# Designing a minibinder for a translation elongation factor-like protein

The target was a translation elongation factor-like protein from the Patescibacteria group, or possibly one domain of it.

Target sequence: MLEIKDRKMTYQKVGKVVHFFDKILVAVIEATDGAIKVGDMVRIGEEGTGVEQKVESMQVEHAQVDGVAKGKEAALKVTAAVKTGDVVYKVKE

Starting binder, 87 residues: MEEILKKMEKLAEKLSNPENFQTEEEQKKQAFKLADLIEKYIKIAGKESYQLAVDVLRDEIKKSTEQEERSDLIKDLIEIVDFLKNQ

The site on the target was a set of strands carrying nonpolar V18, F21, V26, V28 and A75 alongside H19 and E73. Its loops contributed D22, K23 and I24, as well as Q59, E61 and H62. The binder met this surface mainly through helices 3 and 4.

All structures and outcomes here came from computational prediction and assessment of the interface, not from measurement. Each variant was built on, and compared with, the best design so far, called the current lead.

## 1. K43H + L73Q + E79D

With K43H + L73Q + E79D, the modelled interaction got weaker. On binder helix 4, E79 had packed against and hydrogen-bonded to target H19, which the shorter aspartate hardly reached. Q73 lost the leucine's faint contact with target K23 and I24. A new hydrogen bond from H43 to target E61 apparently did not compensate.

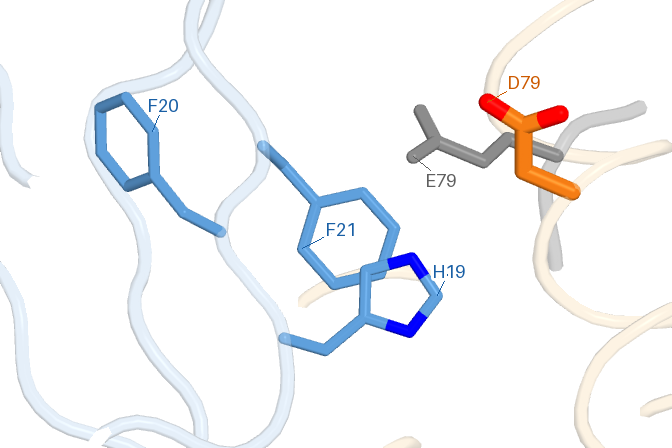
E79D near target H19, F20 and F21, with the old side chain in gray, the new one in orange and target residues in blue. The close-ups each come from a single predicted structure, whose polar contacts are dashed; the description keeps to bonds found in a majority of the models.

## 2. E48L + L52E + L57M + D72E

E48L + L52E + L57M + D72E weakened the modelled interaction. Glutamate at helix 3 position 52 lost the leucine's contact with target V26 and put a charge beside nonpolar surface, a plausible cost. Binder E39 also lost its hydrogen bond to target H62. Other changes looked helpful: L48 removed a like charge near target E61, M57 reached target F21, and E72 formed a salt bridge with target K23.

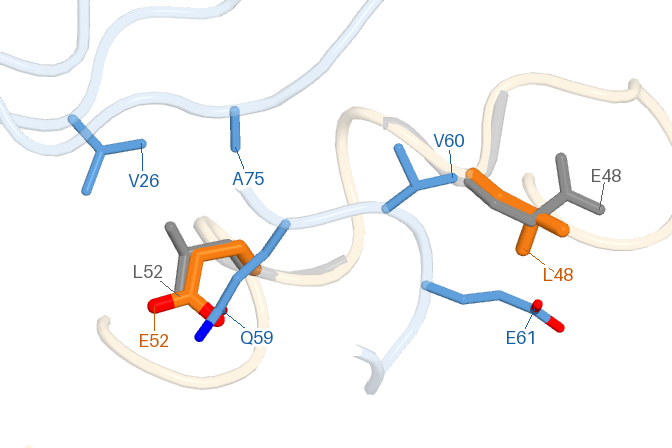
L52E and E48L near target V26, Q59, E61 and A75.

## 3. Q51K + L57F + E79N

The modelled interaction was weaker with Q51K + L57F + E79N. Binder Q51 had rested against target E61 and H62, whereas lysine only grazed target Q59. F57 and N79 largely withdrew from target I24 and H19, respectively. Despite some new packing elsewhere, the backbone hydrogen bond between binder E48 and target E61 also disappeared.

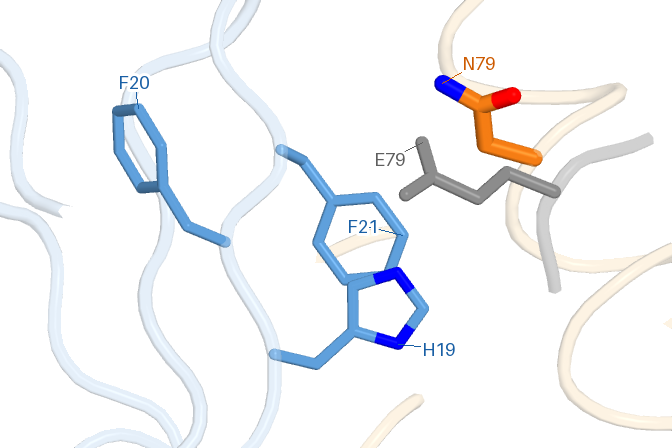
E79N near target H19, F20 and F21.

## 4. Q51K + L52F + D55P + I80A

Q51K + L52F + D55P + I80A made the modelled interaction much weaker. The binder could not be placed reliably, so its new contacts were unknown. Proline removed the side chain that had hydrogen-bonded to target H62 and may have distorted helix 3. Phenylalanine might also have crowded target V26 and A75.

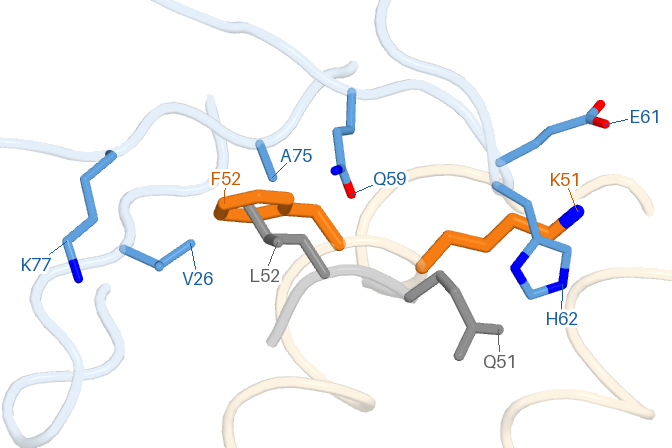
L52F and Q51K near target V26, Q59, E61, H62 and A75.

## 5. E39D + L57H + E79V

For E39D + L57H + E79V, the result was a weaker modelled interaction. Shortening binder residue 39 removed its hydrogen bond to target H62, and V79 could not reproduce the glutamate's bond to target H19. H57 kept contact with target I24 and added F21, though a polar ring may have suited these nonpolar neighbours poorly.

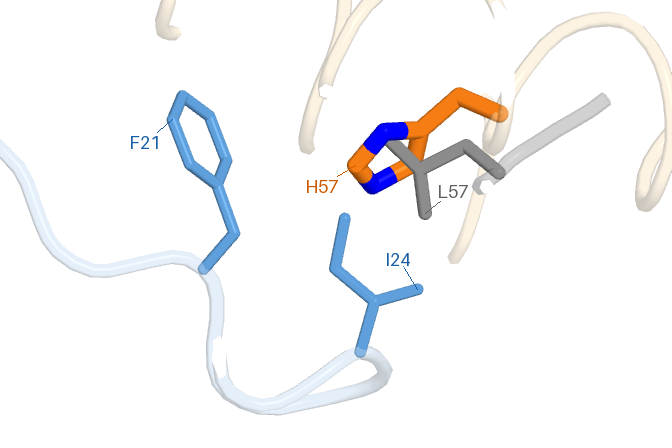
L57H beside target F21 and I24.

## 6. L52V + A53N + D72P

Under L52V + A53N + D72P, the modelled interaction weakened sharply, and no trustworthy binding arrangement emerged. Valine may have been too short to replace leucine against target V26, Q59 and A75. Asparagine brought a larger, polar group to a position facing target F21, and proline could have disturbed helix 4 near target K23. The starting design remained the current lead.

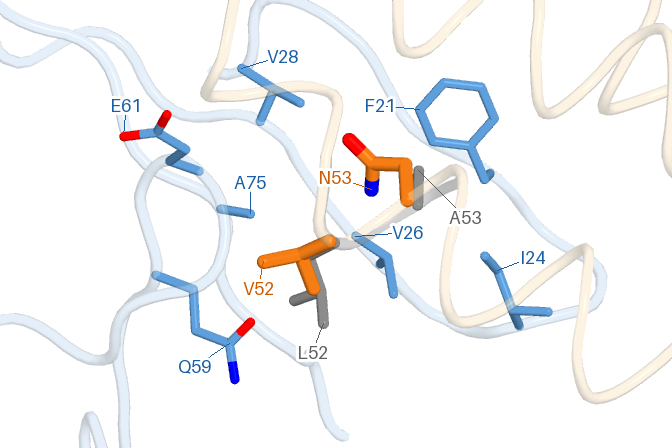
L52V and A53N laid onto the earlier design's pose, near target F21, I24, V26 and A75.

## 7. Y50F + L52M + D76Q

With Y50F + L52M + D76Q, the modelled interaction got much stronger. F50 gave up the tyrosine's hydrogen bond to target H19 but still packed against H19, F21 and V28, and added V18. The long, flexible M52 kept the leucine's contacts and extended to target K77.

On helix 4, D76 had sat near the like charge of target D22. Neutral Q76 instead hydrogen-bonded to D22 and to the backbone of target K23. Broader packing and relief of repulsion probably both helped, although their shares could not be separated. This variant became the current lead.

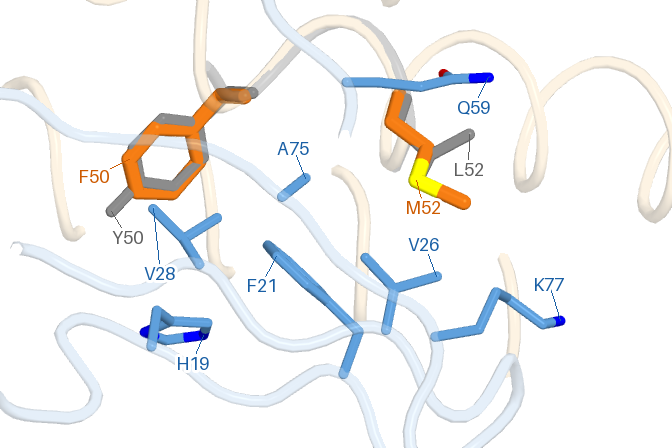
Y50F and L52M near target H19, F21, V26, V28, A75 and K77.

## 8. E39Q + F50V + I80L

E39Q + F50V + I80L left the modelled interaction far weaker. Where the binder's F50 ring had covered target V18, H19, F21 and V28, valine merely brushed V28, the likeliest source of the loss. L80 still met target F21, but Q39 no longer bonded to target H62. Binder K47 also lost its salt bridge to target E73.

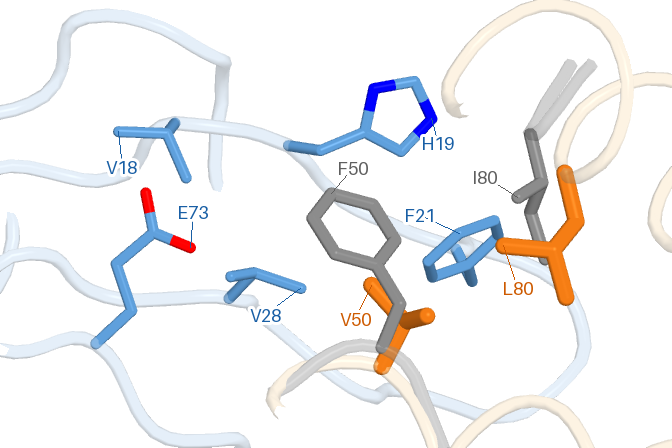
F50V and I80L near target V18, H19, F21, V28 and E73.

## 9. Q51E + M52L + Q76G + F83R

A much weaker modelled interaction followed Q51E + M52L + Q76G + F83R. Glycine stripped away Q76's hydrogen bonds to target D22 and K23, L52 no longer reached target Q59 or K77, and the salt bridge to target E73 vanished. New hydrogen bonds, from E51 to the backbone of target E61 and H62 and from R83 to target H19 and the V18 backbone, seemingly could not offset those losses.

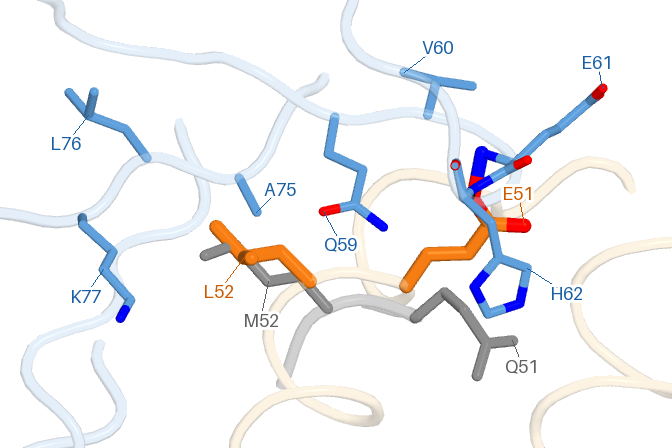
M52L and Q51E near target Q59, E61, H62, A75 and K77.

## 10. K47R + S49A + Q51S + I80A

K47R + S49A + Q51S + I80A strengthened the modelled interaction. In the binder loop, R47 preserved the salt bridge to target E73. A49 lost the serine's hydrogen bond to E73 but stayed against it and target A74. S51 still met target E61 and H62, and A80 still met target F21, which binder L57 now also reached.

Smaller side chains may have let the helices settle more snugly, even though binder E79 lost its bond to target H19. All four mutations passed into the current lead.

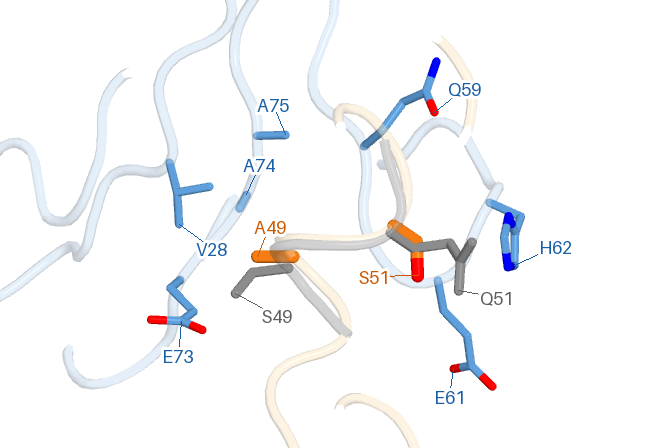
S49A and Q51S near target E61, H62, E73 and A74.

## 11. A53W + Q76W + E79L + F83T

The modelled interaction became far weaker with A53W + Q76W + E79L + F83T, and the binder's position was uncertain. Tryptophan probably could not fit where A53 had lain against target F21. The other mutations replaced the glutamine that bonded to target D22 and K23 and altered the helix 4 surface facing target V18 and H19.

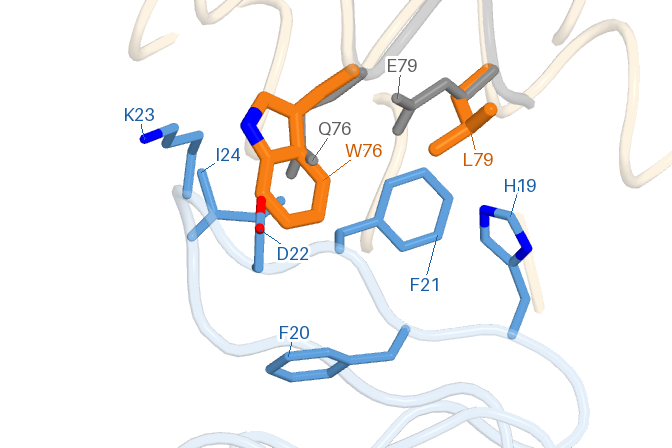
Q76W and E79L laid onto the earlier design's pose, near target H19, F21, D22 and K23.

## 12. Q30E + E39D + A53G

Q30E + E39D + A53G gave a stronger modelled interaction. Binder residue 30 made no lasting target contact before or after, and D39 lost the glutamate's hydrogen bond to target H62. G53 only skimmed target F21, I24 and V26.

These local changes did not explain the gain. However, binder S51 now hydrogen-bonded to the backbone of target E61 and H62, and M52 reached target L76, suggesting that removing the alanine's methyl group let helix 3 sit closer. This variant took over as the current lead.

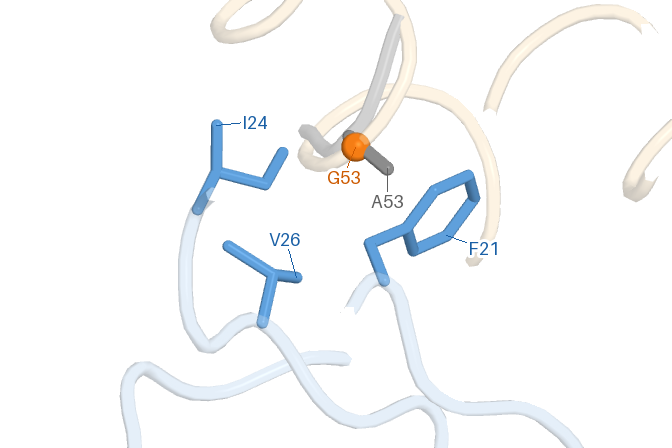
A53G beside target F21, I24 and V26.

## 13. A49L + L57M + A80D

A49L + L57M + A80D greatly weakened the modelled interaction, leaving no dependable placement of the binder. Leucine may have overfilled the space A49 occupied against target E73 and A74. Aspartate put a charge where A80 had touched target F21, and burying a charge against a nonpolar ring is usually costly.

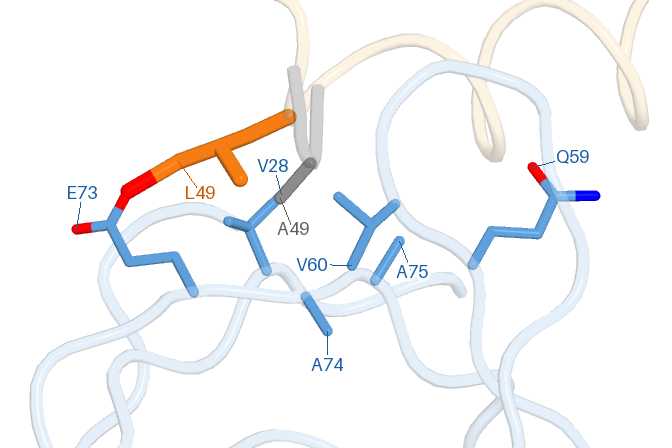
A49L near target V28, E73, A74 and A75.

## 14. R47K + F50Y + S51F + Q76D

With R47K + F50Y + S51F + Q76D, the modelled interaction weakened. K47 kept the salt bridge, but Y50 lacked contact with target V18, and F51 could not make the serine's hydrogen bonds to the target backbone. D76 retained backbone bonds to target D22 and K23 while restoring the like charge near D22, a probable penalty.

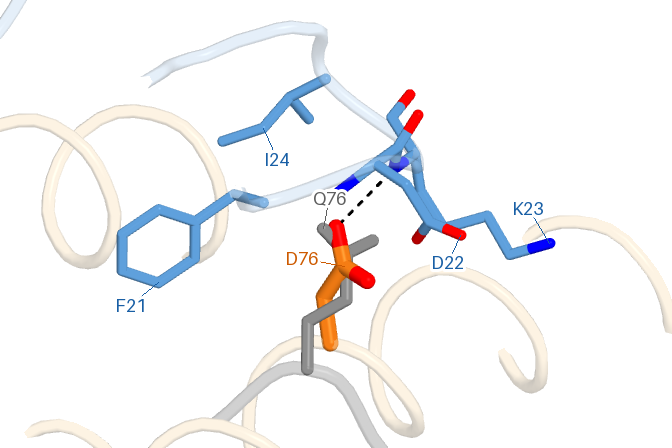
Q76D beside target F21, D22, K23 and I24.

## 15. R47N + D55T + A80T

The modelled interaction was much weaker for R47N + D55T + A80T. Short, neutral N47 could not form a salt bridge with target E73, and T80 made only slight contact with target F21. T55 preserved the hydrogen bond to target H62. Binder S51 lost its bonds to the target backbone and M52 left target L76, suggesting that helix 3 had shifted.

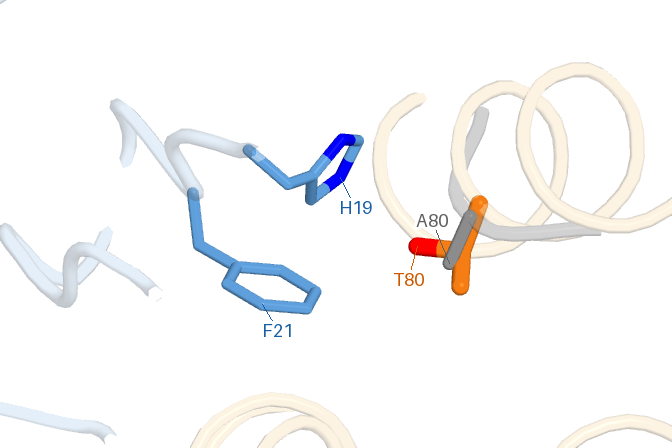
A80T near target H19 and F21.

## 16. K43Y + E48V + L57M

K43Y + E48V + L57M produced a weaker modelled interaction. Y43, like the lysine, scarcely met target E61. V48 kept the backbone hydrogen bond to E61 while removing a like charge, and M57 still packed against target F21 and I24. The contacts offered no clear reason for the decline.

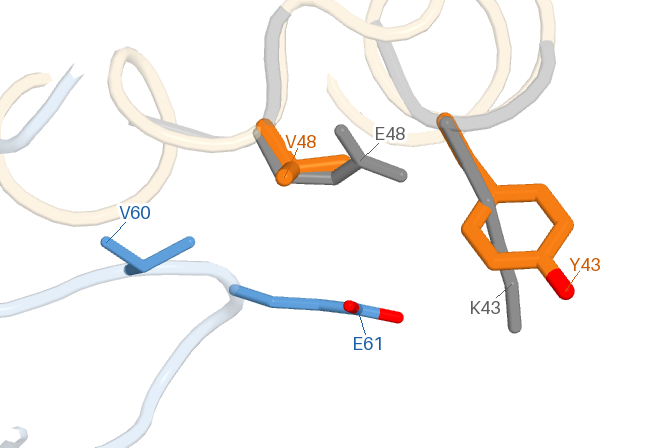
E48V and K43Y near target V60 and E61.

## What the target wants from a binder

Variant 12 was the best design overall, with a confidently predicted interface and a much stronger modelled interaction than the starting binder. It carried Q30E + E39D + K47R + S49A + Y50F + Q51S + L52M + A53G + D76Q + I80A.

Final sequence: MEEILKKMEKLAEKLSNPENFQTEEEQKKEAFKLADLIDKYIKIAGREAFSMGVDVLRDEIKKSTEQEERSDLIKQLIEAVDFLKNQ

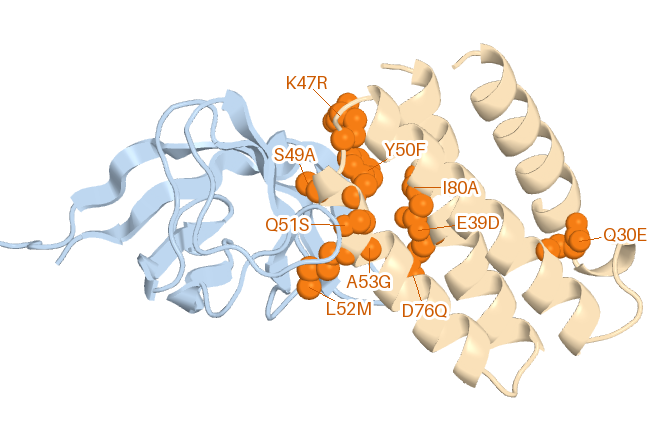
The whole final complex, with the target in pale blue, the binder in pale orange and side chains that differ from the start as orange spheres.

Because mutations always came in groups, individual preferences remained inferences. The predictions favored a nonpolar core on binder helix 3: phenylalanine at 50 over target V18, H19, F21 and V28, methionine at 52 across target V26 and A75, and V56 and L57 against target I24. They also favored small residues at 49, 53 and 80, and a serine at 51 that could bond to the backbone of target E61 and H62.

Around that core, the favored designs had a positive charge at 47 for target E73, a hydrogen-bonding side chain at 55 for target H62, and neutral glutamine at 76 beside target D22 and K23. The predictions disfavored variants with prolines in the contact helices, bulky residues at 49 or 53, a small residue at 50, or negative charge at 52 or 80, or restored at 76.